Student: How does a nanobody grip a site where greasy side chains lie among charges of both signs? The target, a DUF3244 domain-containing protein from Acanthoscelides obtectus, offers strands bearing arginine and glutamines, a helical stretch bearing glutamates, and hydrocarbon side chains on both.

The target sequence is MDLNKINEIAATGHTSKPKKNLYELPLNQYQTVFSLRIVQGRFGQVPLVELQNFIVFLPGRATEVIIENLENFTPGRYAIAYTGSEASSFEDNQVHHFKLKDLHE

The starting nanobody is QLQLVESGGGLVQAGGSLRLSCTASGFTFIMGWFRQGPGKEREFVASIFVSVGTTYYADSVKGRFTISRDNAKNTLYLQMNSLKSEDTAVYYCATATELRPGIGLEENYDYWGKGTRVTVSS

Folding the sequences together gives this model.
């Protein structure tokens, strides 16, 4: 029995779902969001969404708007899609885009 | 390691005012006040999201209580006006390391102060 792995999972919070990067999601395909929270990342506060089989960190630029709308979140009511990327500067950075939709509209 | 220290409680006459303070020893995302009156369950009073300043109030205190924060001092305030005997309680400062939906739910707060007692006499 690998106690180190078990203890790592126990220390990381409520879900053991594997992480996926936003850009690894199928382009323009909506997936239901089962939970949403703001957590402390290496470079500041970032949103974390739980999908059916994965957790996904969202871009930090969305944090403030998500905080302002956090009480409006209902598990399973919303879906997220990766909508592509573009270059943001002369560095190697890519800006990844996403869209949320209300499954009741 | 994250410590919350409340102050400002005391005895006050009905209709009066009192200001509570809570100083945090570290970084906070959301700070809030809860209270527990005699023979009652602990209940949400007010909260503020530190980075954006958005505030929420329990219906029982809207218009009478104001939550605010001094970022330079890392200090949360609760200004309580038009106090009623029903406001008699131990007031607790609380904060969370993650922000989750359900800001009025005590299970979403990770760190708690020891509380400060407010007694409103008639």
């Amino acid at each position: 029995m690998d106690l180190n792995k078990i203890n790592e999972i126990a220390a990381t919070g409520h879900t053991s779902k594997p992480k996926k990067n936003l850009y690894e999601l199928p382009l323009n395909q909506y997936q239901t969001v089962f939970s949403l929270r703001i957590v402390q990342g290496r470079f500041g506060q970032v949103p974390l969404v739980e999908l059916q089989n994965f957790i996904v960190f969202l871009p930090g630029r969305a944090t403030e708007v998500i905080i302002e709308n956090l009480e409006n979140f209902t598990p399973g009511r919303y879906a997220i899609a990766y909508t592509g990327s573009e270059a943001s500067s002369f560095e190697d950075n890519q800006v990844h885009h996403f869209k949320l939709k209300d499954l009741h509209e | 390691q994250l410590q919350l220290v409340e102050s400002g409680g005391g005895l006050v006459q009905a209709g009066g005012s009192l200001r509570l303070s809570c100083t945090a020893s570290g970084f906070t995302f959301i700070m809030g006040w809860f209270r527990q009156g005699p023979g009652k369950e602990r209940e949400f009073v007010a909260s503020i999201f530190v980075s954006v300043g958005t505030t929420y109030y329990a219906d029982s205190v809207k218009g009478r209580f104001t939550i605010s924060r001094d970022n330079a001092k890392n200090t949360l305030y609760l200004q309580m006006n038009s106090l009623k005997s029903e406001d008699t309680a131990v007031y607790y400062c609380a904060t969370a390391t993650e922000l989750r939906p359900g800001i009025g739910l005590e299970e979403n707060y990770d760190y708690w102060g020891k509380g400060t007692r407010v007694t409103v006499s008639s």

Tutor: It has to cover nonpolar surface while leaving polar groups with partners or water. Every structure and binding outcome here is computed rather than measured. Numbering runs sequentially along each chain, without an antibody scheme. Each round mutates the reference, meaning the best nanobody so far.

Student: What do phenylalanine 29 to tyrosine and leucine 99 to valine do to complex formation?

Tutor: It is predicted to be disfavoured. In the reference, Phe29 rests against target Val39, Gln40 and Gln45. Leu99 touches target Ile38 and Ile67, and its backbone hydrogen-bonds to that of Ile38. The variant cannot be placed reliably, and neither mutation can be blamed alone.

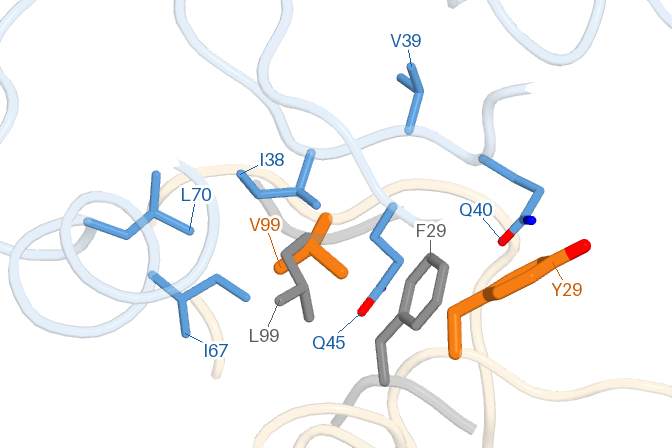
Tyr29 and Val99 near target Ile38, Val39 and Gln45, with old side chains gray, new ones orange and target residues blue. Each close-up shows one of several predicted models, with close polar atoms joined by dashes; a bond that most other predictions lack is treated as absent in the text.

Student: Would tyrosine 56 to phenylalanine bind better or worse than the reference?

Tutor: Neither; the prediction is about the same. Both rings lean on target Glu71, suggesting that the hydroxyl contributes little. The reference keeps Tyr56.

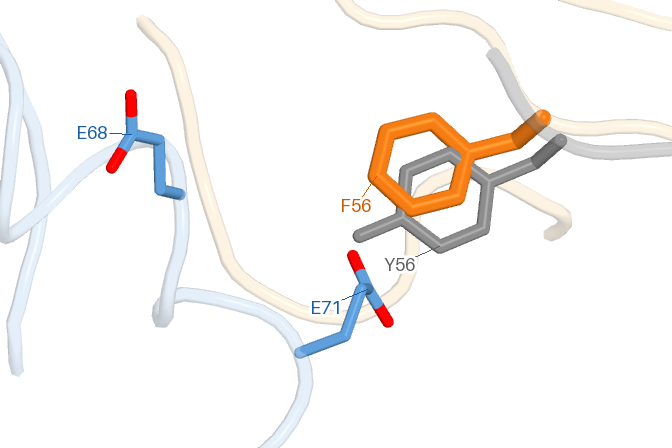
Tyrosine 56 to phenylalanine beside target Glu68 and Glu71.

Student: Does leucine 99 to tyrosine leave binding unchanged?

Tutor: No, predicted binding drops sharply. Leucine fits against target Ile38 and Ile67, while tyrosine yields no trustworthy arrangement. The large ring probably crowds that spot and disturbs the backbone pairing.

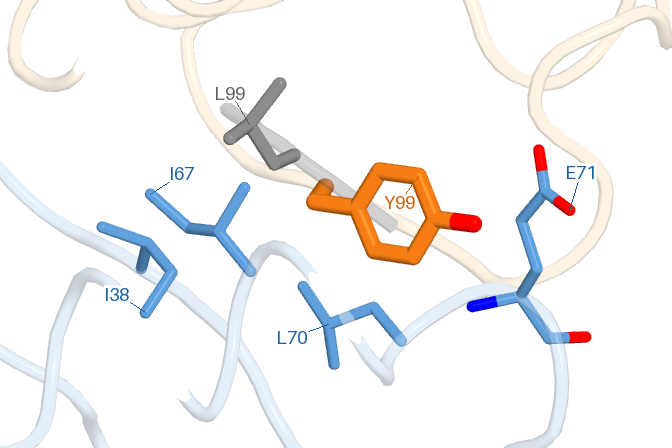
Leucine 99 to tyrosine beside target Ile38, Ile67 and Leu70.

Student: How does complex formation respond to valine 52 to asparagine with arginine 100 to glutamate?

Tutor: It is predicted to be strongly disfavoured. Val52 touches target Glu64 and Ile67, and Arg100 lies against target Arg37 despite their like charges. Reversing the charge looks attractive, but no dependable complex emerges. Placing a polar amide beside Ile67 could be the cost, though the two effects cannot be separated.

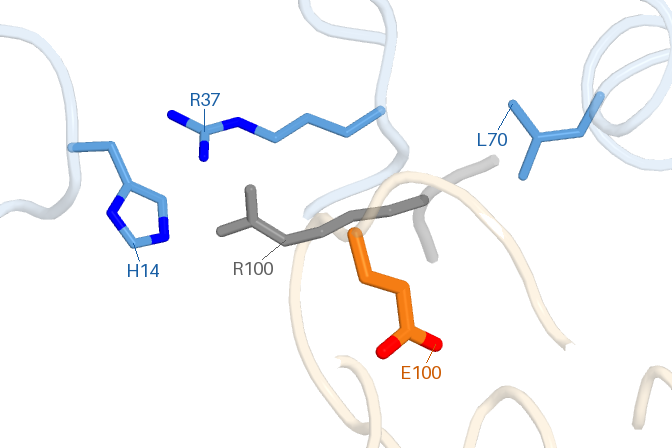
Arginine 100 to glutamate, overlaid on the reference pose, near target His14 and Arg37.

Student: Is phenylalanine 29 to histidine better or worse?

Tutor: Far worse than the reference, by prediction, with no reliable placement. Histidine is more polar than phenylalanine, so I infer that the patch around target Val39, Gln40 and Gln45 prefers a nonpolar partner.

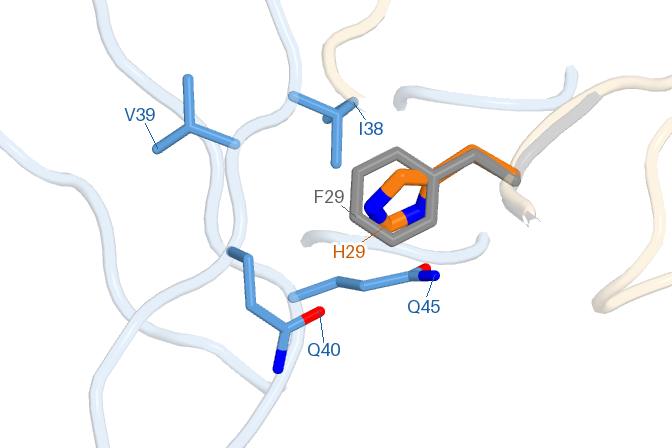
Phenylalanine 29 to histidine, overlaid on the reference pose, near target Val39, Gln40 and Gln45.

Student: Is binding unchanged by phenylalanine 27 to arginine with isoleucine 103 to arginine?

Tutor: No, computed binding falls steeply. Phe27 lies against target Gln45, while Ile103 touches target Glu71 and hydrogen-bonds to it through the backbone. Arginine might pair with that glutamate, but no credible structure supports this. Replacing nonpolar cover with charge at either position may be costly.

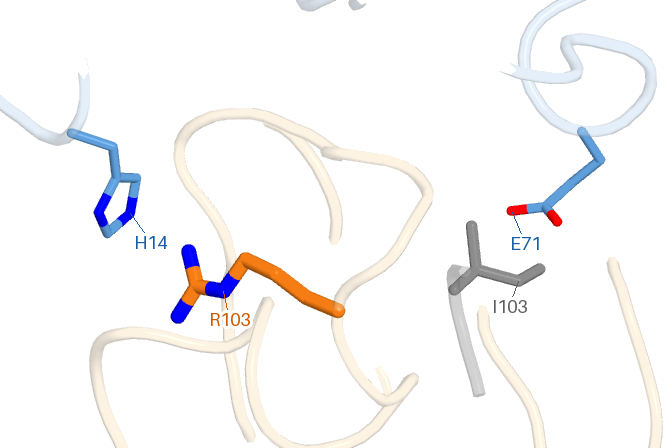
Isoleucine 103 to arginine, overlaid on the reference pose, near target His14 and Glu71.

Student: What is expected from phenylalanine 29 to glutamate with glutamate 98 to phenylalanine?

Tutor: Complex formation is predicted to be heavily disfavoured. One mutation brings charge to the patch around target Val39, and the other removes Glu98's salt bridge to target Arg37. Either could hurt, and the variant's own contacts are uncertain.

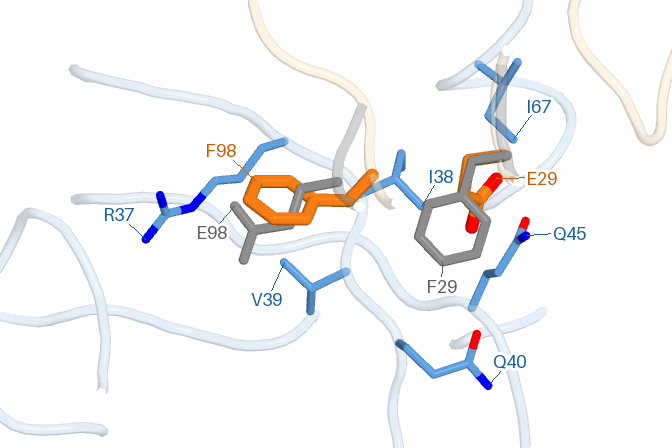
The new Glu29 and Phe98 near target Arg37, Val39 and Gln45.

Student: Would phenylalanine 29 to leucine with threonine 54 to lysine bind better or worse?

Tutor: Better, the prediction says, and this becomes the reference. Thr54 only grazes target Glu68, whereas the longer, positive Lys54 forms a salt bridge with it. Leu29 keeps target Gln45 but gives up Val39 and Gln40, and binder Val52 loses target Glu64. The bridge is a plausible source of the gain, but neither mutation is tested alone.

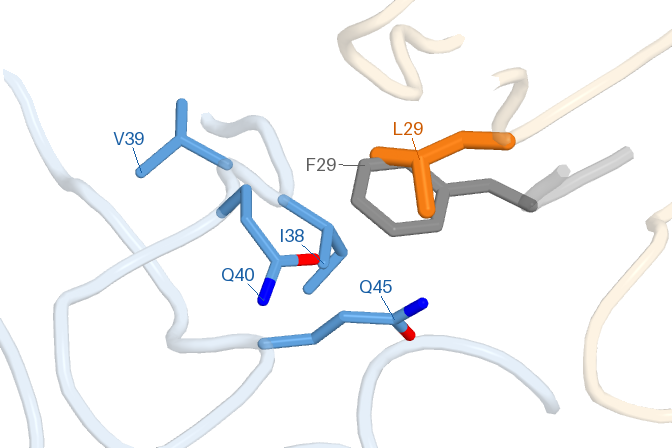
Phenylalanine 29 to leucine beside target Val39, Gln40 and Gln45.

Student: Does glutamate 98 to tyrosine leave binding as it is?

Tutor: No, modelled binding goes down a long way. Glu98 sits against target Arg37 and Val39 and pairs with the arginine's charge. Neutral tyrosine cannot replace that salt bridge, which likely explains why no convincing complex appears.

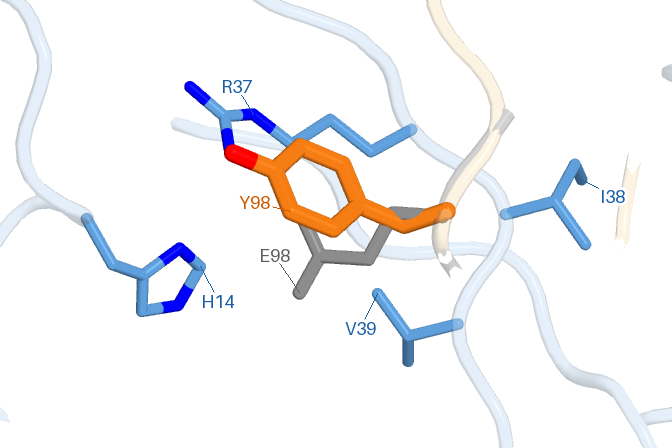
Glutamate 98 to tyrosine beside target Arg37 and Val39.

Student: How do phenylalanine 27 to tyrosine and arginine 100 to glutamine affect complex formation?

Tutor: It is predicted to be disfavoured. Phe27 touches target Gln40 in this reference; Tyr27 keeps that contact and adds hydrogen bonds to target Gln40 and Gln45. Gln100 swaps the like-charge encounter with target Arg37 for a hydrogen bond, and binder Val52 regains target Glu64. These contacts all look helpful, so they do not explain the result.

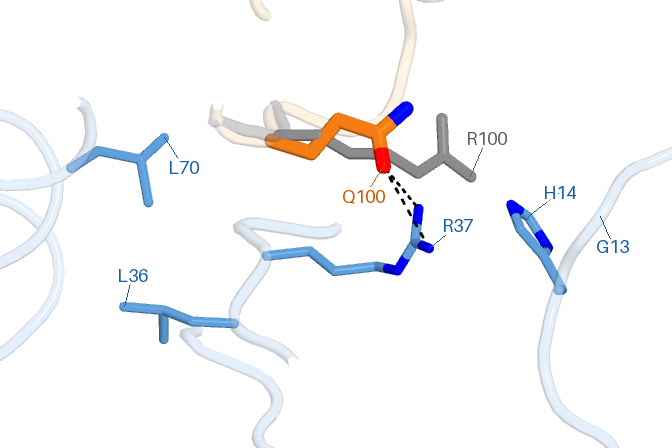
Arginine 100 to glutamine near target His14, Leu36 and Arg37.

Student: Is arginine 100 to tyrosine with isoleucine 103 to lysine better or worse?

Tutor: Far worse than the reference, as modelled. The original residues lie against target Arg37 and Glu71 respectively, while their replacements cannot be located with confidence. Better charge matching on paper does not seem to be enough for this loop.

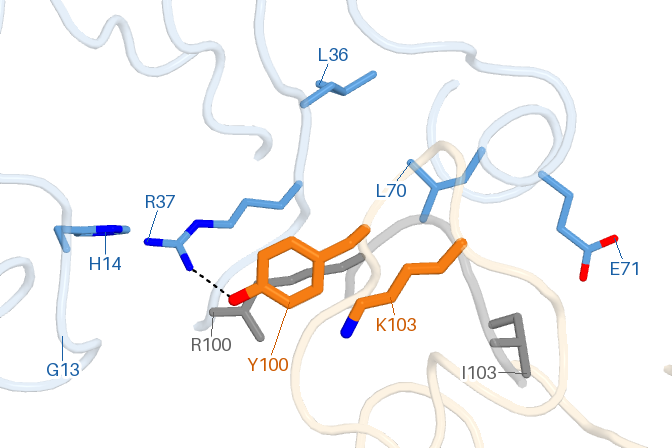
The new Tyr100 and Lys103 near target Arg37 and Glu71.

Student: Does binding stay the same with leucine 99 to isoleucine and proline 101 to leucine?

Tutor: No, it is expected to fall greatly. Leu99 pairs with the backbone of target Ile38, and Pro101 nestles against target Leu70 and Phe73. The variant's geometry is unresolved. Proline's ring may hold the loop in shape, although altered branching at position 99 could also matter.

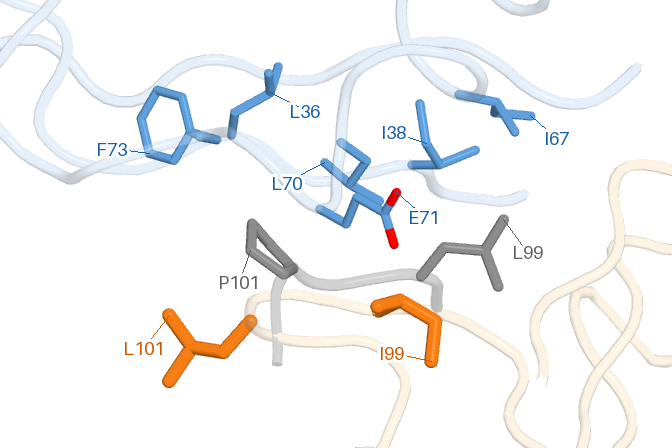
The new Ile99 and Leu101 near target Ile38, Leu70 and Phe73.

Student: What is the forecast for valine 52 to threonine with arginine 100 to asparagine?

Tutor: Complex formation is predicted to be strongly disfavoured. Val52 only brushes target Ile67 here, Arg100 lies along target Arg37, and the variant has no reliable fit. Every replacement of Arg100 so far fares worse, hinting that its long side chain is useful, but each comes with a second mutation.

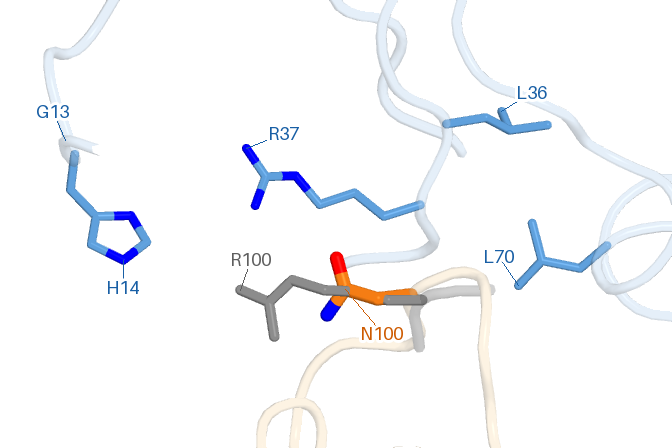
Arginine 100 to asparagine near target His14, Leu36 and Arg37.

Student: Would serine 51 to asparagine with leucine 99 to valine bind better or worse?

Tutor: Better, by prediction, so both enter the reference. Asn51 settles against target Gln45, which serine scarcely reaches. Val99 keeps the backbone hydrogen bond to target Ile38 but loses leucine's packing against Ile38 and Ile67. Valine also appears in the losing first round, so the accompanying residues seem to matter, and neither mutation earns sole credit.

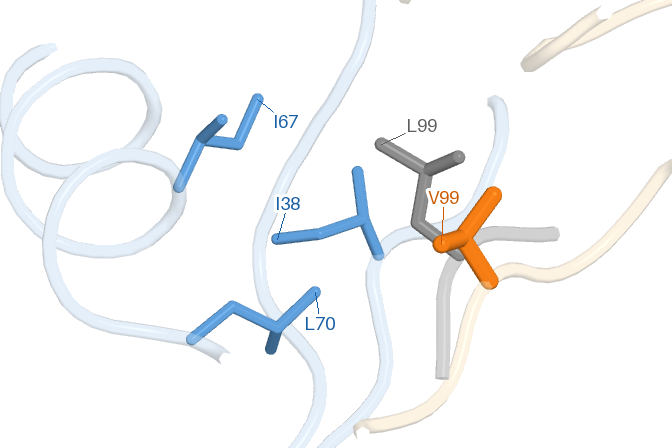
Leucine 99 to valine beside target Ile38, Ile67 and Leu70.

Student: Do leucine 29 to tyrosine and glutamate 98 to asparagine leave binding unchanged?

Tutor: No, predicted binding drops sharply. Leu29 touches target Val39 and Gln45 in this reference, while Tyr29 keeps only Gln45. Asn98 still meets Val39 but lacks the salt bridge to target Arg37. Binder Lys54 also loses its bridge to target Glu68, although binder Val52 regains target Glu64. The missing charge pairs are a likely cause.

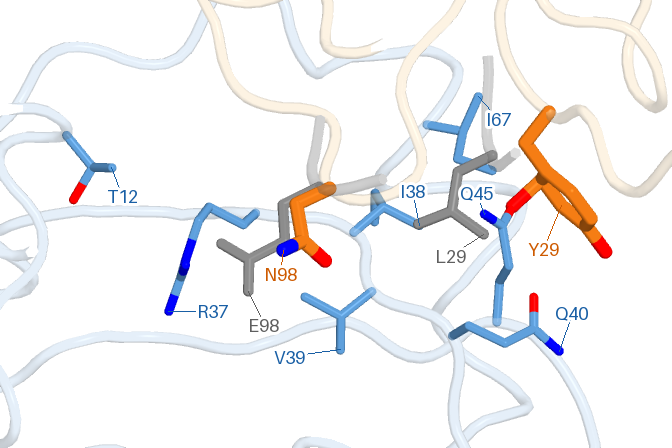
The new Tyr29 and Asn98 near target Arg37, Val39 and Gln45.

Student: What does phenylalanine 49 to isoleucine do to complex formation?

Tutor: It is predicted to be favoured, and the mutation is kept. Phe49 touches target Ile38, Ile67 and Leu70, whereas Ile49 meets only Ile67. Elsewhere, binder Val50 gains a backbone hydrogen bond to target Gln45, and binder Glu98 and Val99 close up against target Arg37 and Ile38 respectively. The smaller side chain may let its neighbours seat more snugly.

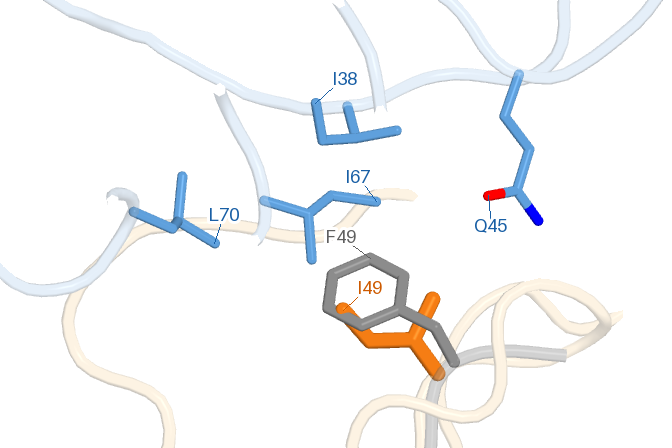
Phenylalanine 49 to isoleucine near target Ile38, Gln45, Ile67 and Leu70.

Student: Which design ranks highest overall?

Tutor: That one, carrying Leu29, Ile49, Asn51, Lys54 and Val99. It is predicted to bind far better than the start, with a confidently modelled interface.

Its sequence is QLQLVESGGGLVQAGGSLRLSCTASGFTLIMGWFRQGPGKEREFVASIIVNVGKTYYADSVKGRFTISRDNAKNTLYLQMNSLKSEDTAVYYCATATEVRPGIGLEENYDYWGKGTRVTVSS

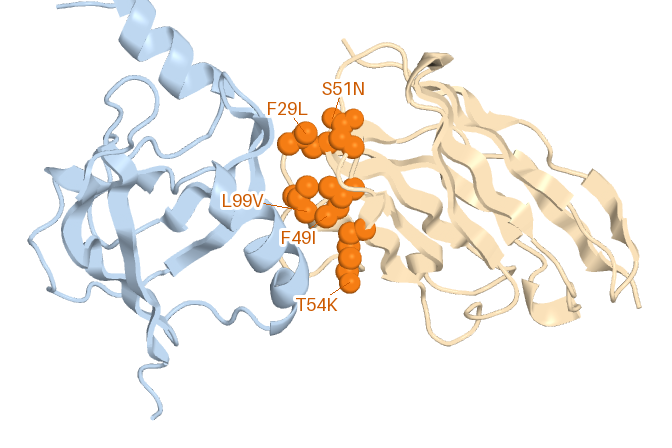
The final complex, with the target pale blue, the nanobody pale orange and side chains that differ from the start as orange spheres.

Student: So what does this target want from a binder?

Tutor: The predictions favour compact nonpolar contacts flanked by matched charges. Binder Glu98 supplies an acid for target Arg37, and Lys54 a base for target Glu68. Ile49 and Val52 cover target Ile67, while nonpolar Phe27 and Leu29 cover target Val39, Gln40 and Gln45.

Backbone geometry appears to matter too. Binder Val99 pairs with target Ile38, Val50 bonds to target Gln45, and Gly102 and Ile103 bond to target Glu71, with Pro101 resting on target Leu70 and Phe73.

The single mutations argue against a bulky ring at binder position 99, a polar residue at 29 and loss of the acid at 98. The paired ones caution, less firmly, against polar residues at 52, positive charge at 103 and replacing Arg100 or Pro101. Extra hydrogen bonds alone do not ensure a better prediction; what seems favoured is a side chain that lets the surrounding interface fit.